# Shaping a minibinder for ribosomal protein L18

The target is 50S ribosomal protein L18 from Mesangiospermae, possibly a single domain of it.

Target sequence: MVIPPPVRAPRVTQFLKPYVLKMHFTNQYVNAQVTHSPTATVASAASSQEKALRSTMENTRDVAAAAKIGKILGERLLLKDIPAVTVFLNRNQKYHGKVKAVIDSLREVGIKII

Starting 69-residue binder: SSEEEAIRLHQQFLAALNEAAERGDIAAMRRVFERFRERFERLAEEEGSDQAQIMLISIEDIYRIYIEQ

Backbone model:
């Protein structure tokens, strides 16, 4: 018996390729953005440099800031109907600390890693 | 490098998964998940690849979308 793909598979397949998370950590700020690779455009972003966010943060560069930025970015992505992102780490990035905080916070708000 | 290998394996995983999914072949999809999970586990555990750790998360999230619906 051939079982057709689940209804949700077409939505995931539609997004499997195009949305890529990029993270940049400076001495003062946490920056994260998601780009739509086929069009080379920024789909959404969040940064602790934003005045509205900076005023809510005691520290704009630590692991807690990274977690907040991940949560905010995830919420913004959901508002744009972007449910999943791909992550490619830069050579100097490890899956711990701030990097882990951004990714885990994205997943906590419901963004899938693909 | 192990990081470059993790990226190449991810592309191979997606291609194999999409091929099985287009046929509606759930058993083949499960085998793709199993085979590539093992390969990423080796890269993460034996080679210390952080990218492979990300790809293991990816495999689990995709599994839930494709299989557990």

Every structure and binding verdict here comes from computation, not experiment.

## 1. Positions 53 and 54

With Gln53 to Glu and Ile54 to Val, the predicted complex seems about as tightly bound. In the binder's third helix, valine keeps isoleucine's contacts with target Val87, Leu89 and Tyr95, while Glu53 only grazes the Tyr95 that glutamine lay against. This hydrophobic patch apparently tolerates a smaller branched residue. The starting design stays.

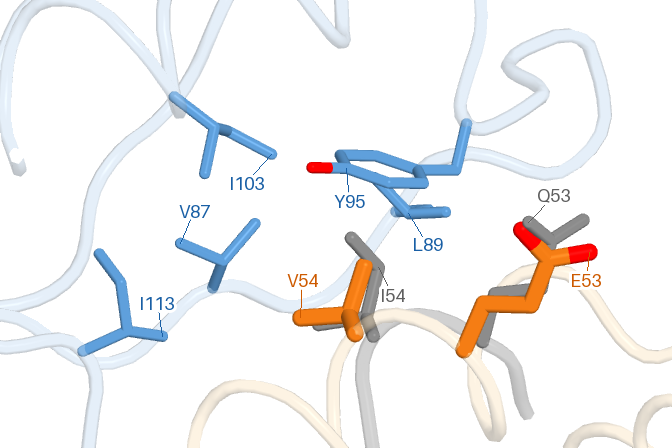
Ile54 to Val and Gln53 to Glu near target Val87, Leu89 and Tyr95, with old side chains gray, new ones orange and target residues blue. Throughout, dashed lines are the polar contacts of just the one model drawn; only those that persist from model to model count as bonds in the text.

## 2. Positions 66 and 69

Were the binder to take on Tyr66 to Asp and Gln69 to Glu, the predicted result would be weaker binding. Tyr66, late in the third helix, covers target Val12; aspartate merely brushes Arg11 and Val12. Binder residue 69 has no stable contact in either form. Lost hydrophobic cover is a plausible, unisolated cause.

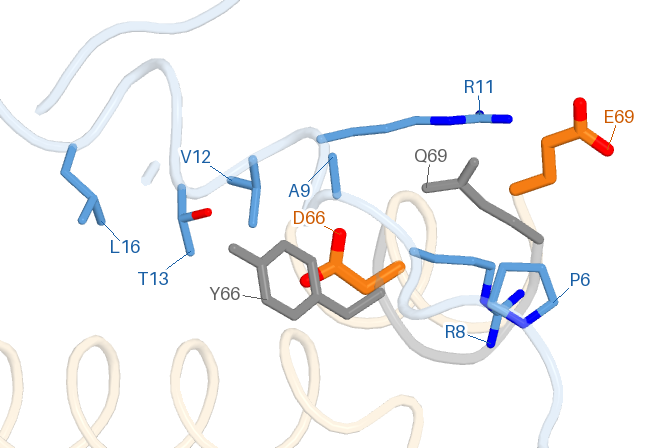
Tyr66 to Asp and Gln69 to Glu near target Arg11 and Val12.

## 3. Position 21

For Ala21 to Gly, the prediction is a neutral change. This first-helix alanine has no lasting target contact, and glycine only skims target Arg8 and Ala9, so its methyl group seems dispensable. Binder Asn18 newly meets target Val12, but the swap is not kept.

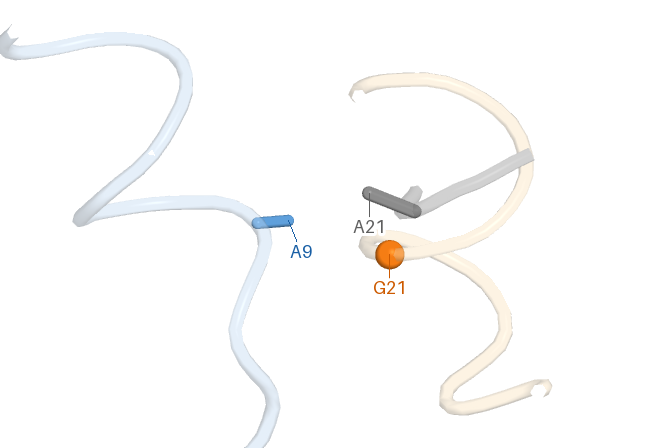
Ala21 to Gly near target Ala9.

## 4. Positions 57 and 69

The predicted effect of Ile57 to Asp and Gln69 to Glu on binding is strongly negative. Ile57, midway along the third helix, rests against target Tyr95, Arg107 and Ile113. The mutant cannot be placed reliably, so its contacts are unknown. Burying a charge there could be costly, though neither swap is tested alone.

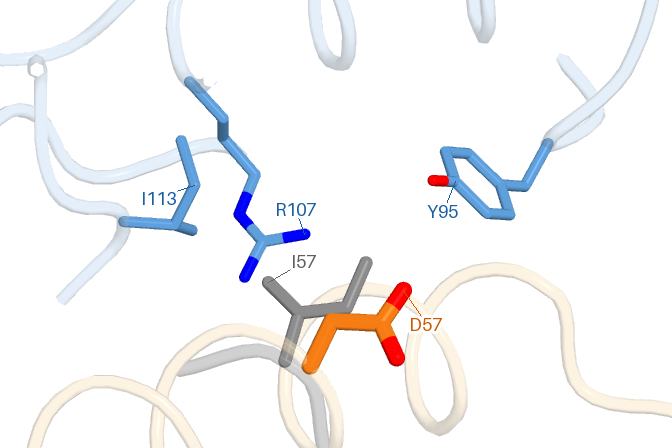
Ile57 to Asp, overlaid on the earlier pose, with target Tyr95, Arg107 and Ile113.

## 5. Position 7

With Ile7 to Gln, the modelled complex seems more loosely bound. Both first-helix side chains touch target Phe88, but a polar amide probably suits that ring less well. Binder Leu14 and Ile62 pick up target Phe15, while binder Tyr66 leaves target Val12.

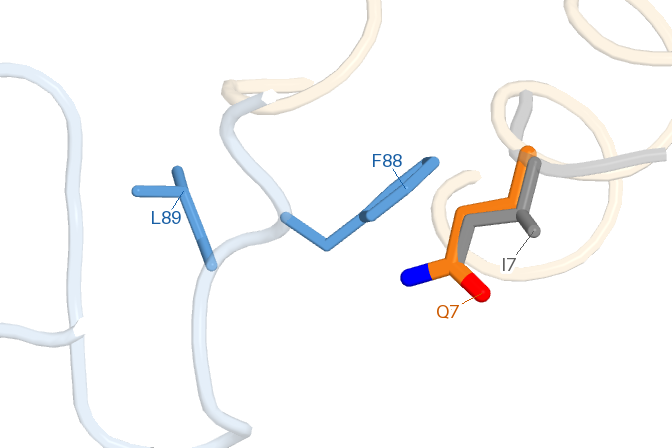
Ile7 to Gln beside target Phe88 and Leu89.

## 6. Positions 66 and 69

Adopting Tyr66 to Arg and Gln69 to Tyr would bring a predicted loss of binding. Both new side chains settle on target Pro10, and position 66 gives up target Val12. Binder Met55 also loses target Phe88. The new contacts apparently do not replace the old hydrophobic ones.

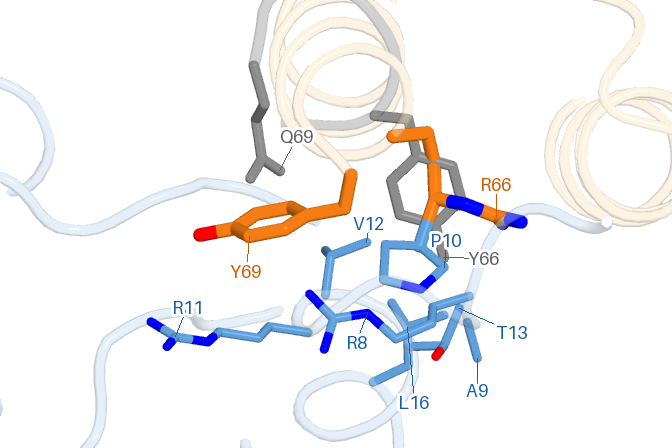
Tyr66 to Arg and Gln69 to Tyr near target Pro10 and Val12.

## 7. Positions 7 and 66

Ile7 to Phe with Tyr66 to His amounts to a predicted setback. The new rings keep their respective target partners, Phe88 and Val12, but binder Ser58 loses target Ile113. Either swap might disturb how the helices sit.

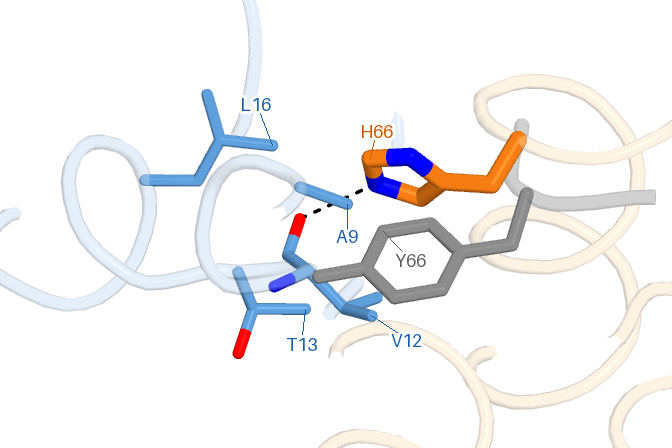
Tyr66 to His near target Val12 and Thr13.

## 8. Position 65

The computed effect of Ile65 to Tyr on binding is negative. This third-helix position trades target Val12 for Phe15, and binder Arg64 is no longer close to the like-charged target Arg107. That relief is not enough; perhaps the bulky ring fits less well. The starting design remains the best design so far.

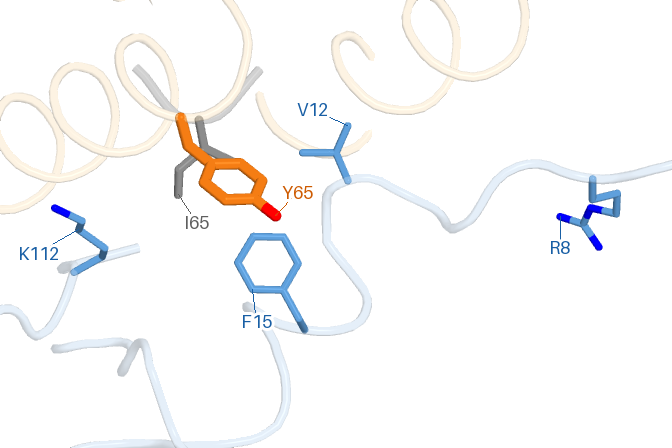
Ile65 to Tyr near target Val12 and Phe15.

## 9. Positions 57 and 61

With Ile57 to His and Asp61 to Arg, the predicted complex seems far more loosely bound. Asp61, one turn beyond Ile57, forms a salt bridge with target Arg107, leans on Lys112 and hydrogen-bonds to the Ile113 backbone. No trustworthy pose emerges for the mutant. Charge repulsion at 61 and a polar ring at 57 could both contribute.

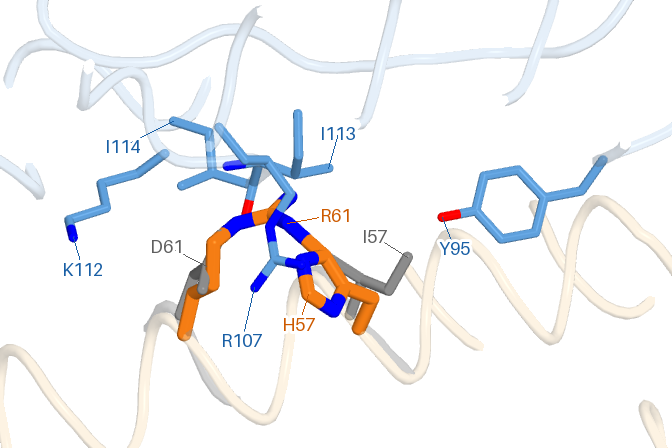
Asp61 to Arg and Ile57 to His, overlaid on the earlier pose, with target Arg107, Lys112 and Ile113.

## 10. Positions 18 and 62

Were the binder to take on Asn18 to Arg and Ile62 to Val, predicted binding would improve. In the first helix, Asn18 grazes target Thr13, whereas arginine finds no consistent partner. In the third, Val62 keeps isoleucine's contact with target Ile114, and Tyr66 gains target Thr13. These contacts do not clearly explain the gain or assign credit. Both swaps are carried forward.

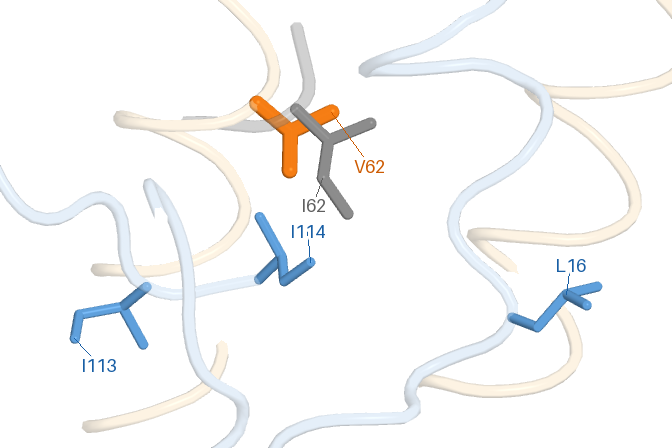
Ile62 to Val beside target Leu16, Ile113 and Ile114.

## 11. Position 69

Gln69 to Phe is a predicted setback against the new best design so far. The terminal glutamine has no fixed partner, and phenylalanine scarcely reaches target Arg8. Binder Ile65 shifts from target Val12 to Phe15, binder Arg18 meets Val12, and binder Tyr66 loses target Thr13. The ring seems to rearrange contacts without finding a pocket.

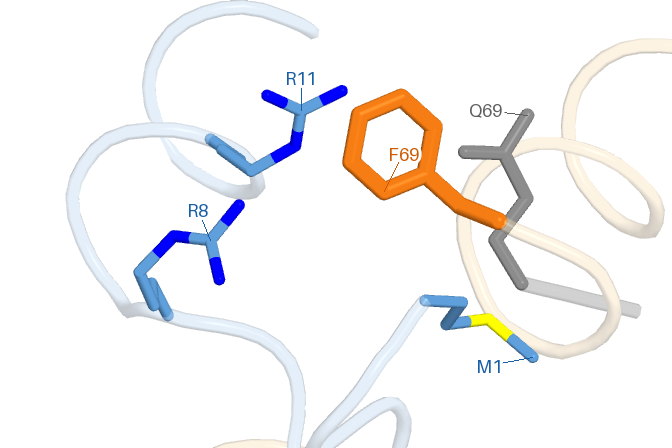
Gln69 to Phe near target Arg8 and Arg11.

## 12. Position 7

The expected effect of Ile7 to Leu on binding is negative. Leucine still touches target Phe88 and is similarly hydrophobic, so the contacts offer little explanation. Alongside the glutamine result, this suggests that isoleucine's shape matters.

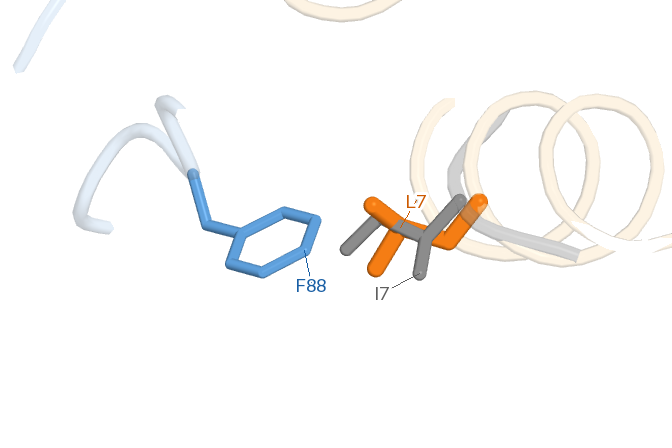
Ile7 to Leu beside target Phe88.

## 13. Position 57

With Ile57 to Val, the modelled complex seems more tightly bound. Valine retains target Arg107 and Ile113 but releases Tyr95, which binder Asp50 now lies against. Binder Ile65 and Tyr66 lose target Val12 and Thr13, respectively. Unlike aspartate or histidine, valine stays nonpolar, and its smaller size may let the helix seat better. This mutant becomes the best design so far.

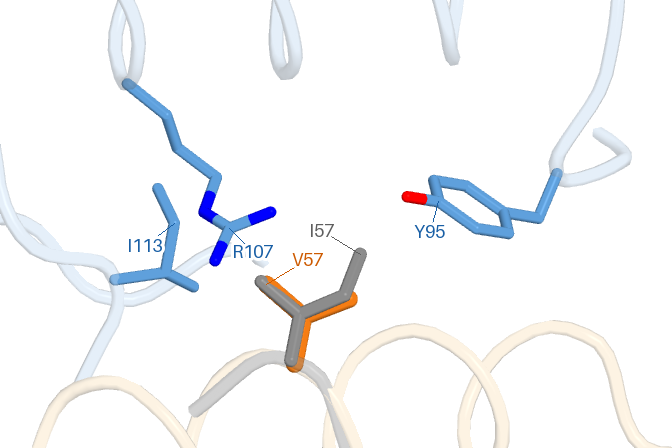
Ile57 to Val among target Tyr95, Arg107 and Ile113.

## 14. Positions 10 and 53

Taking on His10 to Asn and Gln53 to Glu would cause a large predicted loss of binding. First-helix His10 brushes target Thr86 and Ile114; asparagine brushes Lys17 and Ile114. Glu53 again loosens contact with target Tyr95. Binder Met55 and Val62 lose target Phe88 and Ile114, despite new contacts elsewhere. Glu53 was tolerated earlier, which casts suspicion on Asn10, but the background differs.

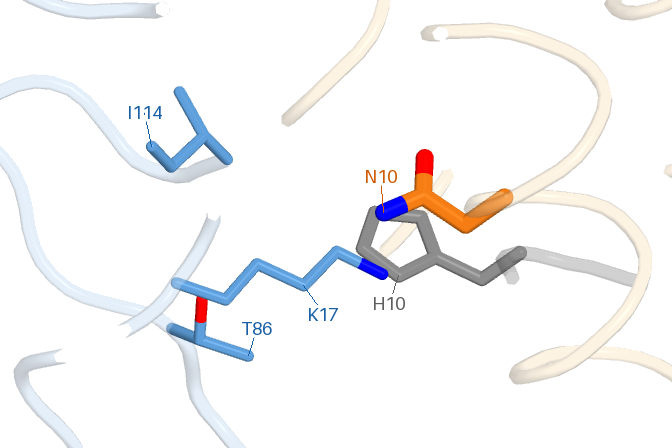
His10 to Asn near target Lys17, Thr86 and Ile114.

## 15. Position 64

Arg64 to Glu comes out as a neutral change in the prediction. This third-helix position exchanges an unfavorable approach to target Arg107 for a salt bridge with Lys112. Water may screen these charges, making the exchange worth little. Arg64 stays.

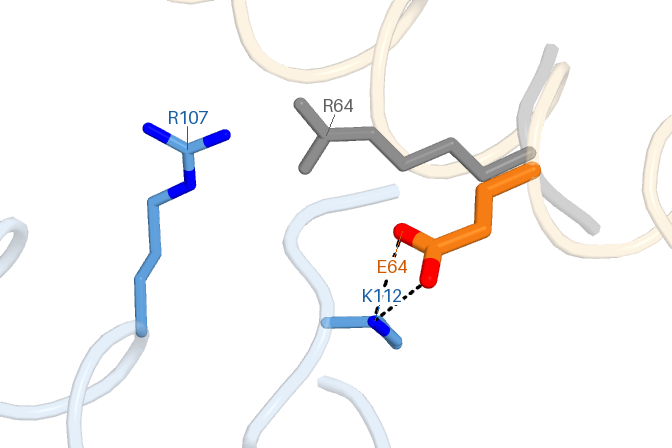
Arg64 to Glu near target Arg107 and Lys112.

## 16. Position 26

The predicted effect of Ile26 to Val on binding is neutral. Neither side chain, in the binder's second helix, holds a target contact, which probably explains the indifference. Ile26 stays.

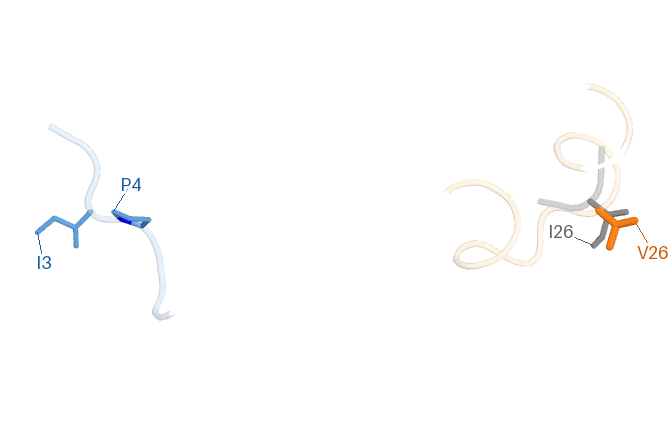
Ile26 to Val with target Ile3 and Pro4.

## 17. Positions 21 and 50

With Ala21 to Asp and Asp50 to Glu, the computed complex seems much more loosely bound. Ala21 now grazes target Val12, whereas aspartate forms a salt bridge with Arg11. At the start of the third helix, Glu50 keeps target Lys94 and the hydrogen bond to Tyr95's backbone but loses its packing against Tyr95. The pose shifts, and either swap could be responsible.

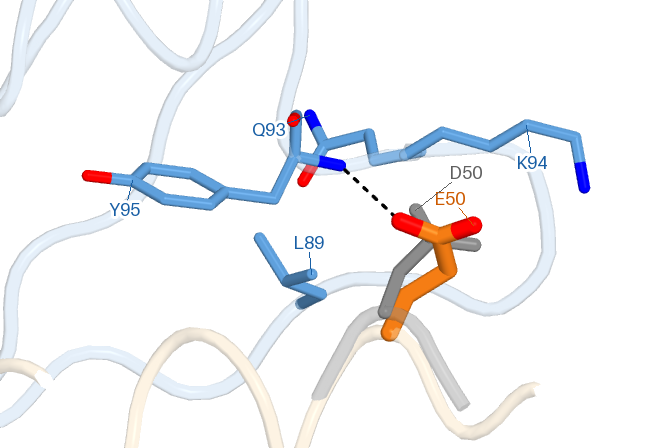
Asp50 to Glu near target Lys94 and Tyr95.

## What the predictions favor

The best design overall carries Asn18 to Arg, Ile57 to Val and Ile62 to Val. It is predicted to bind better than the starting design, with a confidently modelled interface.

Final sequence: SSEEEAIRLHQQFLAALREAAERGDIAAMRRVFERFRERFERLAEEEGSDQAQIMLVSIEDVYRIYIEQ

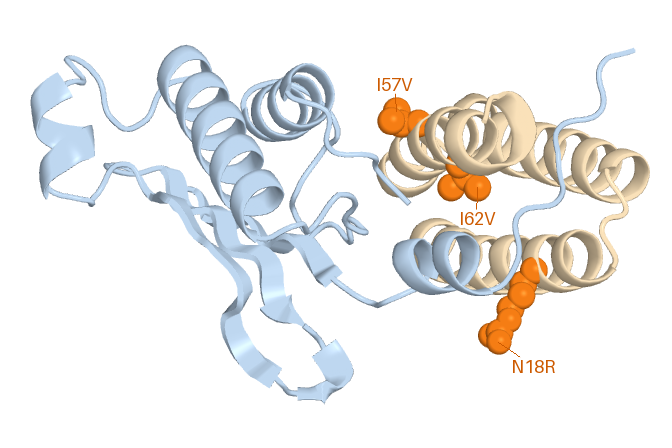
The final complex, with target pale blue, binder pale orange and side chains that differ from the start as orange spheres.

The binder's third helix carries most of the interface. The predictions favor compact hydrophobic residues there: isoleucine or valine at 54 against target Val87, Leu89 and Tyr95, valine at 57 against Ile113, and valine at 62, tested only with Arg18, against Ile114. Binder Ile7 and Met55 cover target Phe88, while binder Ile65 and Tyr66 meet target Phe15 and Val12.

Polar groups complete the fit. Binder Asp50, Gln51 and Asp61 hydrogen-bond to the target's backbone, and binder Glu60 and Asp61 pair with target Arg107.

The predictions discourage replacing Ile7 or enlarging Ile65. Paired swaps also argue, less directly, against polar residues at 57, positive charge at 61, and changing His10, Asp50 or Tyr66. New peripheral salt bridges bring no predicted gain in these mutants, so preserving the snug hydrophobic center comes first.